Tuning a minibinder against BrxF

The target is BrxF, a P-loop-containing protein of the BREX-3 system from Pseudomonadota, possibly represented here by a single domain. The site is mostly helices and loops, with leucine and isoleucine side chains among charged and polar ones.

Target sequence: MEVSSIERVVEDLAVMNSKLLLLIGAPDSGKSNLLGELAKRRQLKILNVGAALGQELLTIASPRRNIDAIDLLKSLSDEFSQNDLLLMDNLEILFDQELKLSPLDILKRHSQARCVVAIWPGELKDKRLTYAKIGHPEFREYSCDGVVPFRLN

The starting 93-residue minibinder: DDRAEKRRLRQEMIEILAQIDADLEALGAAASEEDAEFADRINFALKFYKRWLHRDDDDQSIASMEEAIEALRNILRILERRLERQERERDRD

Computed backbone of the complex, before any changes:
């Protein structure tokens, strides 16, 4: 079962150099359901990044969004972490150009403090992580350095 | 089944967003500087939900969709209270 496979990888993360696991797959691959099953088994909540940041940013003056988003995400990540494991979904807001964030670098920084399992909102193609399409203002491309990719069929 | 429930929840999100957009338009028609800054914060928060609705996949969980709907309903309540205050202030003039 895929849940058993991901749990083995998560256990291995604790002893690996890279503690960031990205769930990657086509839209119908069941990424969120798989993360939900992992959350149930570990008795964890999933940090819905977009919803949580969106709510918190309602109280933040517009000029402070960038700085305060970084601090808010740190606080939310600490709140949702348990047993050195953090589960994250709905990362698309991190790619917003007004926030001026480096989304993969943020995930890597959080993975220094604990194991992180996150749904990647883009693709893995030719060993490169991408978000959005070439030509789109939010397009991003990354190497897999410091990341453990987990593909769903 | 889960696909039918997800479609229902997506339609509910679309409807709440349409109400929020209409209320923002009404607020902007008579907006003070304070109301304009409030509307800007709401519009920024809405970017997530609008992007989320444009995700063309079935891997959104029902729980995360319900969470988003509750957040959108809270935004709508706050916005409607602001509009009611604006209407009362206009009626006193």
């Amino acid at each position: 079962m895929e849940v058993s496979s991901i749990e083995r990888v998560v256990e291995d993360l604790a002893v690996m150099n890279s503690k960031l696991l990205l769930l990657i797959g086509a839209p119908d691959s069941g990424k969120s359901n798989l993360l939900g099953e992992l959350a149930k088994r570990r008795q964890l909540k999933i940090l819905n990044v977009g919803a949580a940041l969106g709510q918190e940013l309602l109280t933040i003056a517009s000029p402070r969004r960038n700085i305060d988003a970084i601090d808010l995400l740190k606080s939310l990540s600490d709140e949702f972490s348990q047993n050195d494991l953090l589960l994250m979904d709905n990362l698309e807001i991190l790619f917003d150009q007004e926030l001026k964030l480096s989304p993969l670098d943020i995930l890597k920084r959080h993975s220094q403090a604990r194991c992180v399992v996150a749904i990647w909102p883009g693709e893995l193609k030719d060993k490169r992580l991408t978000y959005a399409k070439i030509g789109h203002p939010e397009f991003r491309e990354y190497s897999c350095d410091g990341v453990v990719p987990f593909r769903l069929n | 089944d889960d696909r039918a429930e997800k479609r229902r929840l997506r339609q509910e999100m679309i409807e709440i967003l349409a109400q929020i957009d209409a209320d923002l338009e009404a607020l902007g028609a008579a907006a003070s500087e304070e109301d304009a800054e409030f509307a800007d914060r709401i519009n920024f928060a809405l970017k997530f939900y609008k992007r989320w609705l444009h995700r063309d996949d079935d891997d959104q969980s029902i729980a995360s969709m319900e969470e988003a709907i509750e957040a959108l309903r809270n935004i709508l309540r706050i916005l409607e209270r602001r509009l009611e205050r604006q209407e009362r202030e206009r009626d006193r003039d």

Every structure and binding outcome here comes from computation, with nothing measured. At the start, the binder's helix 2 runs past target Arg65, Ile93 and Asp96, the following loop reaches target Pro27, and helix 3 meets target Gln55 and Leu58. Each round makes one swap in the best design so far.

In round 1, D59G yields a binder predicted to grip about as firmly as the starting design. In the binder's loop, Asp59 forms a salt bridge with target Lys31 and backbone hydrogen bonds to Pro27 and Ser32. Glycine only grazes Ser32, so those contacts seem to add little. Asp59 stays.

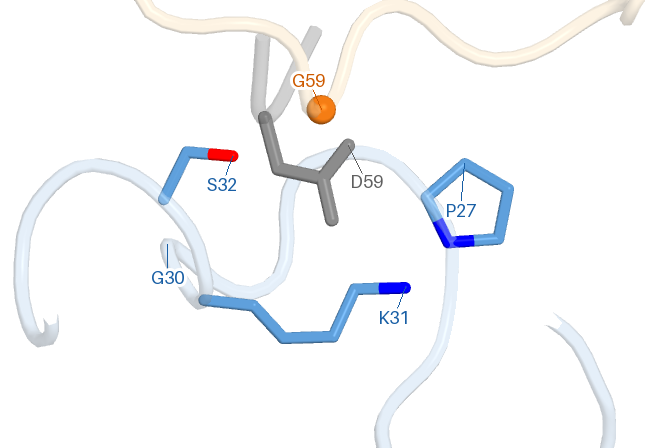
D59G near target Pro27, Lys31 and Ser32, with the old side chain gray, the new one orange and target residues blue. Dashes in these pictures mark polar contacts in a single prediction; the discussion ignores those that don't recur across predictions.

Round 2 tries R41Y, and the expected result is a loss of binding. Arg41, on binder helix 2, hydrogen bonds to the backbone of target Leu58. With tyrosine, no reliable pose emerges, perhaps because a rigid ring cannot reach that backbone as arginine does.

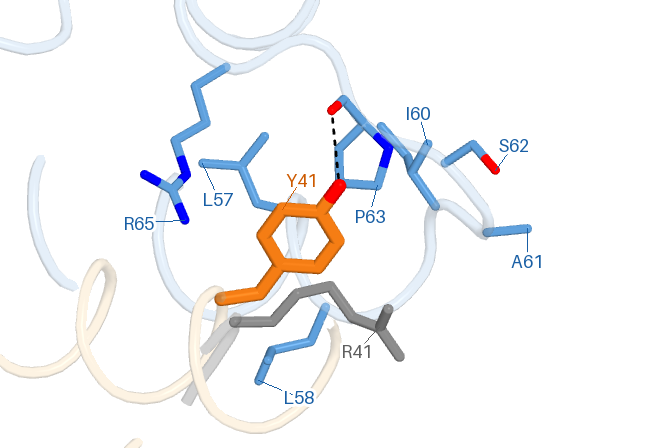
R41Y beside target Leu58, Ile60 and Ser62.

In round 3, the binder bearing E67R is predicted to outperform the best design so far. Glu67, on binder helix 3, only brushes target Asn48, whereas arginine lies against target Lys45 and Phe80. That packing may outweigh repulsion from the lysine, although other contacts change too: binder Tyr49 gains a hydrogen bond to the backbone of target Ala51, and binder Lys47 loses its salt bridge to target Glu98. E67R is carried forward.

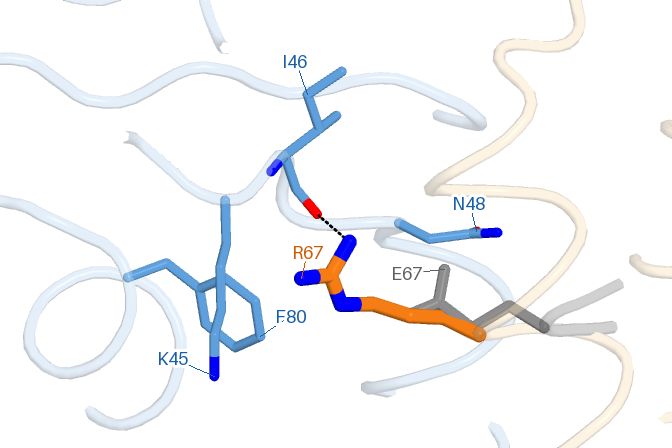
E67R with target Lys45, Asn48 and Phe80.

In terms of predicted binding, round 4's F48V is a step backward. Phe48, on binder helix 2, covers target Glu92, Ile93 and Asp96. Valine keeps Ile93 but otherwise meets target Gly50 and Gly54, and is probably too short to span the surface that the ring covers.

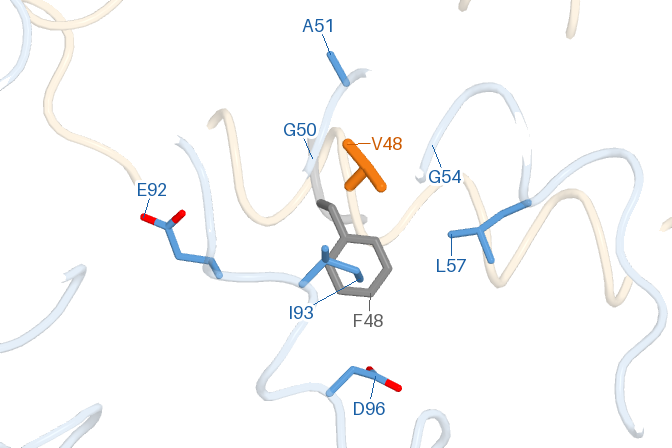
F48V among target Gly50, Gly54, Glu92, Ile93 and Asp96.

In round 5, S61L reduces modelled binding. Ser61, in the binder's loop, rests against target Ser32, and leucine adds contact with Gly36. However, binder Arg55 comes away from target Pro121 and binder Ser64 from target Asn48, suggesting that the bulk disturbs its neighbours.

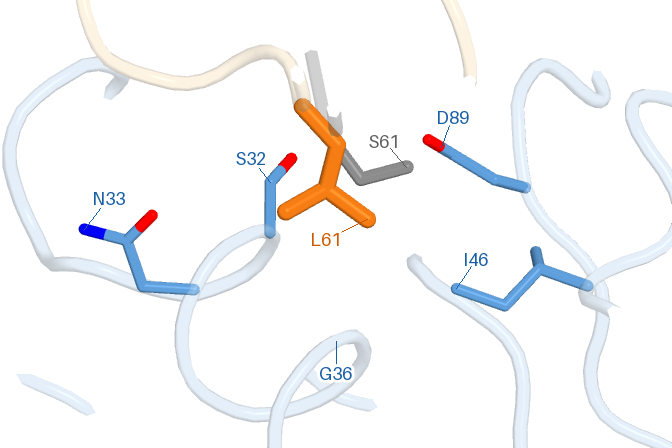
S61L near target Ser32 and Gly36.

Round 6's D58H gives a binder expected to hold the target less firmly. Asp58, in the same loop, makes a backbone hydrogen bond to target Ser32, while histidine leans on target Asp28 instead. The ring may draw the loop out of a more favorable position.

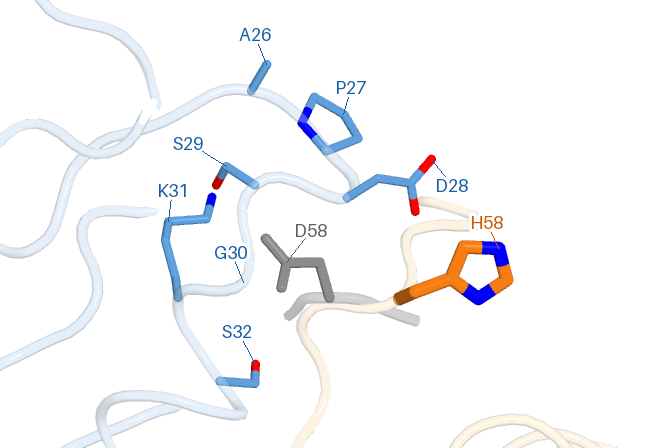
D58H beside target Asp28 and Ser32.

With W52L in round 7, the computed result is a large loss of binding. Tryptophan on binder helix 2 sits against target Asn90, but leucine finds no lasting contact. Binder Phe48 also loses target Asp96, so the large ring may help seat the surrounding helix.

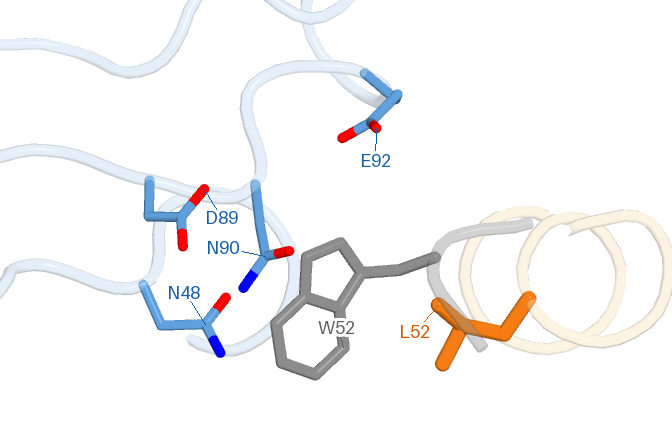
W52L near target Asp89, Asn90 and Glu92.

In round 8, the binder bearing K47R is predicted to fall far short of the best design so far. Lys47, on binder helix 2, forms a salt bridge with target Asp96. Arginine retains the charge, yet the complex cannot be placed with confidence, which hints that size or shape matters here too.

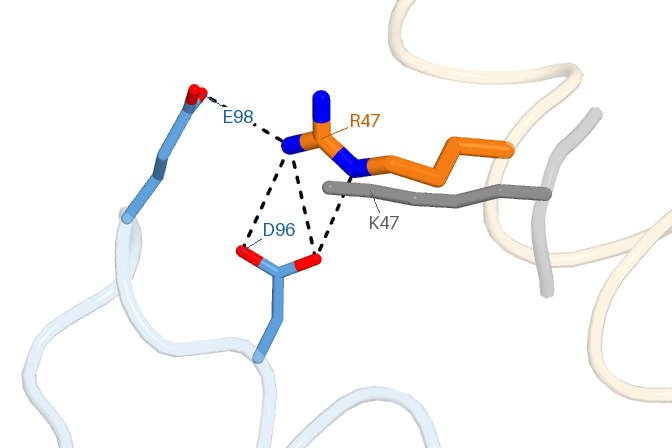
K47R with target Asp96 and Glu98.

For modelled binding, round 9's F44D is a big step backward. Phe44, on binder helix 2, nestles against target Arg65, Asp96, Glu98 and Leu99. Aspartate leaves the pose uncertain, plausibly because it removes that packing and puts a negative charge beside the target's acids.

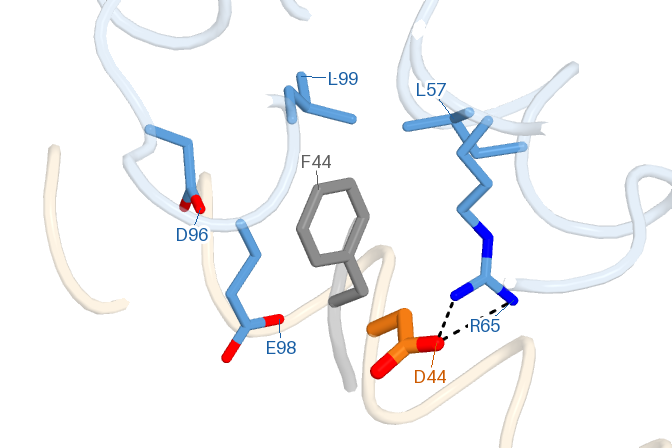
F44D among target Arg65, Asp96, Glu98 and Leu99.

In round 10, F44M sharply reduces predicted binding. Methionine reaches the same target residues as phenylalanine, plus Leu57, but the binder shifts and its Phe48 loses target Ile93 and Asp96. Hydrophobic character alone is apparently no substitute for the flat ring.

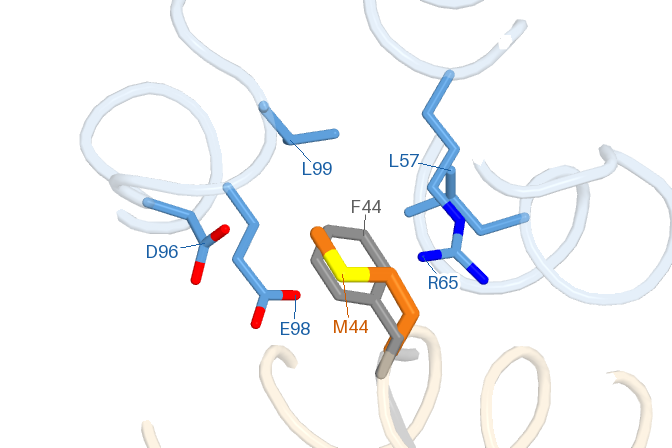
F44M with target Leu57, Arg65, Asp96, Glu98 and Leu99.

Round 11's A68S yields a binder predicted to grip far more firmly. Ala68, on binder helix 3, scarcely reaches target Asn48 and Ala51, whereas serine hydrogen bonds to Asn48. Binder Asp58 also gains contact with target Pro27 and hydrogen bonds to Ser32, while binder Tyr49 lets go of target Ala51. A small hydroxyl suits the asparagine's amide, and the rearranged loop may contribute as well. A68S is carried forward with E67R.

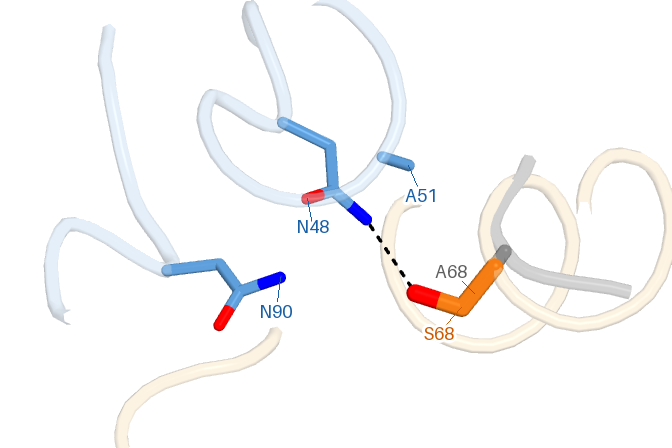
A68S beside target Asn48 and Ala51.

Round 12 brings R51H, and the expected result is a large loss of binding. Arg51, on binder helix 2, forms a salt bridge with target Glu138. Histidine instead touches target Glu92 and hydrogen bonds to Tyr131, which apparently cannot make up for the lost charge pair.

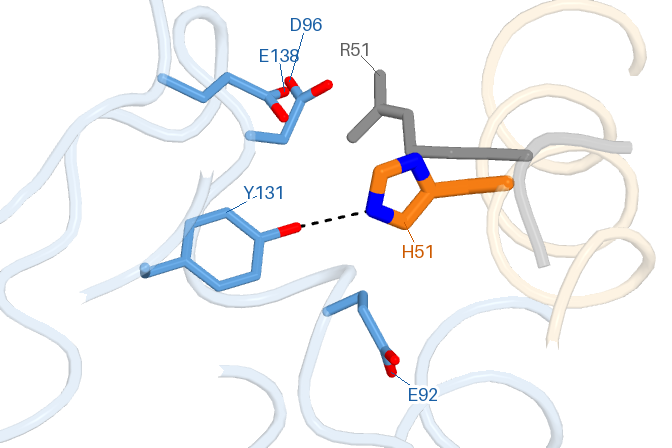
R51H with target Glu92, Tyr131 and Glu138.

In round 13, the binder bearing D59G, now on top of E67R+A68S, is predicted to perform about like the best design so far. Binder Asp59 now lies against target Ile119, close to the like charge of Glu92, and shares a backbone hydrogen bond with Asn90. Glycine keeps that bond, and relief of repulsion may offset the lost packing. Asp59 stays again.

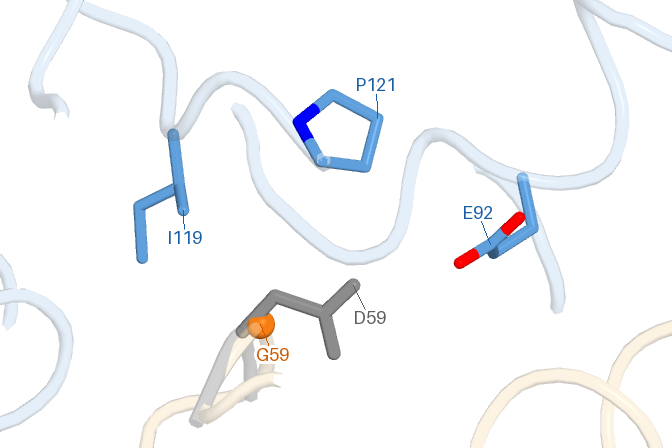
D59G near target Glu92, Ile119 and Pro121.

In terms of computed binding, round 14's F44I is a major setback. The binder's ring fits against target Arg65, Asp96, Glu98 and Leu99, while branched isoleucine gives no dependable pose. Together with aspartate and methionine, this points to a preference for phenylalanine's shape.

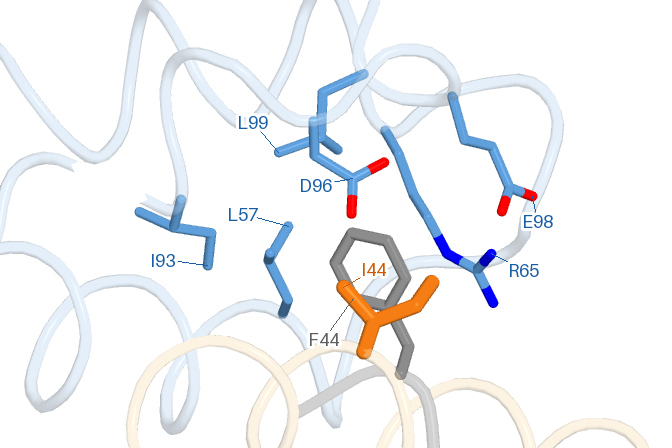
F44I among target Arg65, Asp96, Glu98 and Leu99.

In round 15, S61K greatly reduces predicted binding. Binder Ser61 now makes a backbone hydrogen bond to target Asp89. Lysine might seem a good partner for that acid, but no convincing complex results. As with leucine, there may be too little room.

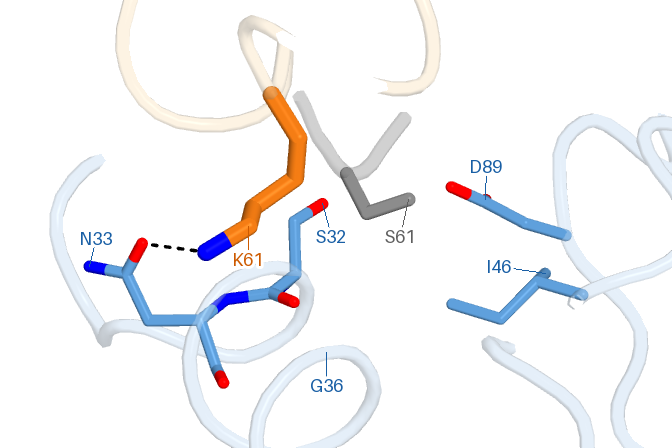
S61K near target Ser32 and Asp89.

Round 16's S68D gives a binder modelled to grip far less firmly. Aspartate still hydrogen bonds to target Asn48, but the pose moves: binder Lys6 loses its hydrogen bonds to target Ser32 and Asn33, and binder Phe48 leaves target Ile93. The extra charge or size probably costs more than the retained bond provides.

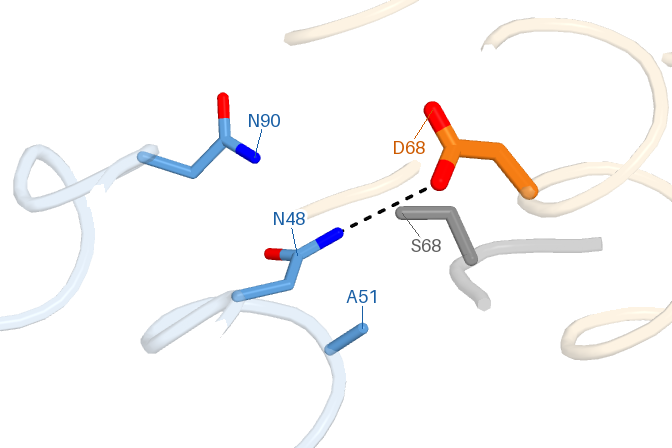
S68D beside target Asn48 and Asn90.

With R55K in round 17, the predicted result is a large loss of binding. Arg55, on binder helix 2, lies along target Glu92, forms a salt bridge with it and hydrogen bonds to the backbone of target Pro121. Lysine keeps only the salt bridge, suggesting that arginine's broad guanidinium group offers more than charge.

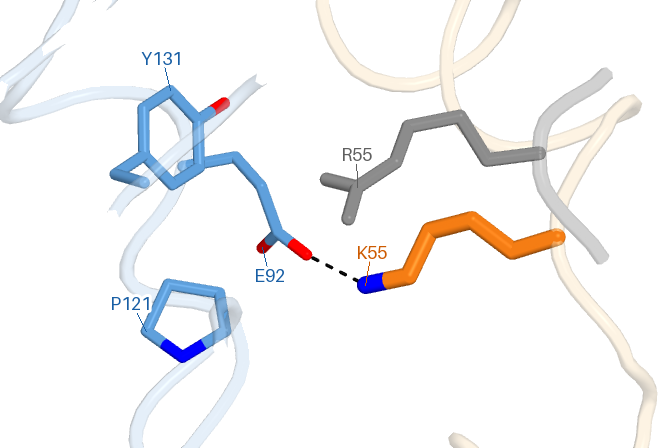
R55K with target Glu92 and Pro121.

In round 18, the binder bearing I78M is expected to perform much like the best design so far. Ile78, on binder helix 3, has no persistent target contact, and methionine only skims target Leu58. Binder Arg41 also gains contact with that leucine, to no clear benefit, so Ile78 stays.

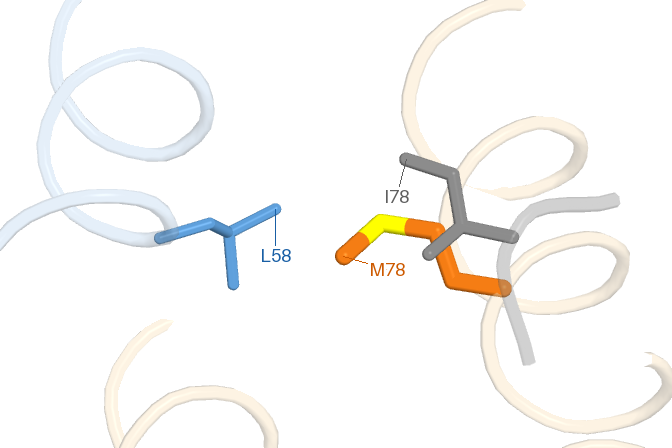
I78M near target Leu58.

The best design overall is E67R+A68S, with a confidently modelled interface and far better predicted binding than the start.

Its sequence: DDRAEKRRLRQEMIEILAQIDADLEALGAAASEEDAEFADRINFALKFYKRWLHRDDDDQSIASMERSIEALRNILRILERRLERQERERDRD

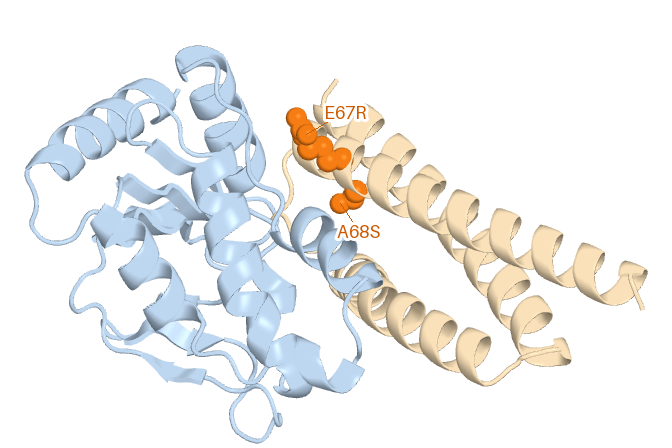
The final complex, with the target pale blue, the binder pale orange and the E67R+A68S side chains as orange spheres.

So what does BrxF want from a binder? On helix 2, the predictions favor Phe44 and Phe48 over the target surface around Ile93, Asp96 and Leu99. They also favor Trp52, although the final contacts do not explain why. Around these rings they prefer particular basic side chains: Arg41 for the target's Leu58 backbone, Lys47 for its Asp96, Arg51 for its Glu138, and Arg55 for its Glu92 and Pro121. Even exchanging lysine and arginine at binder position 47 or 55 carries a large predicted cost.

On binder helix 3, the predictions favor arginine at 67 and, above all, a small, neutral hydrogen-bonding side chain at 68, facing target Asn48. In the binder's loop they favor Asp58 and a small residue at 61, while Gly59, like Met78 on helix 3, makes little difference. They argue against removing the aromatic rings, adding bulk at 61 or placing an acid at 44 or 68.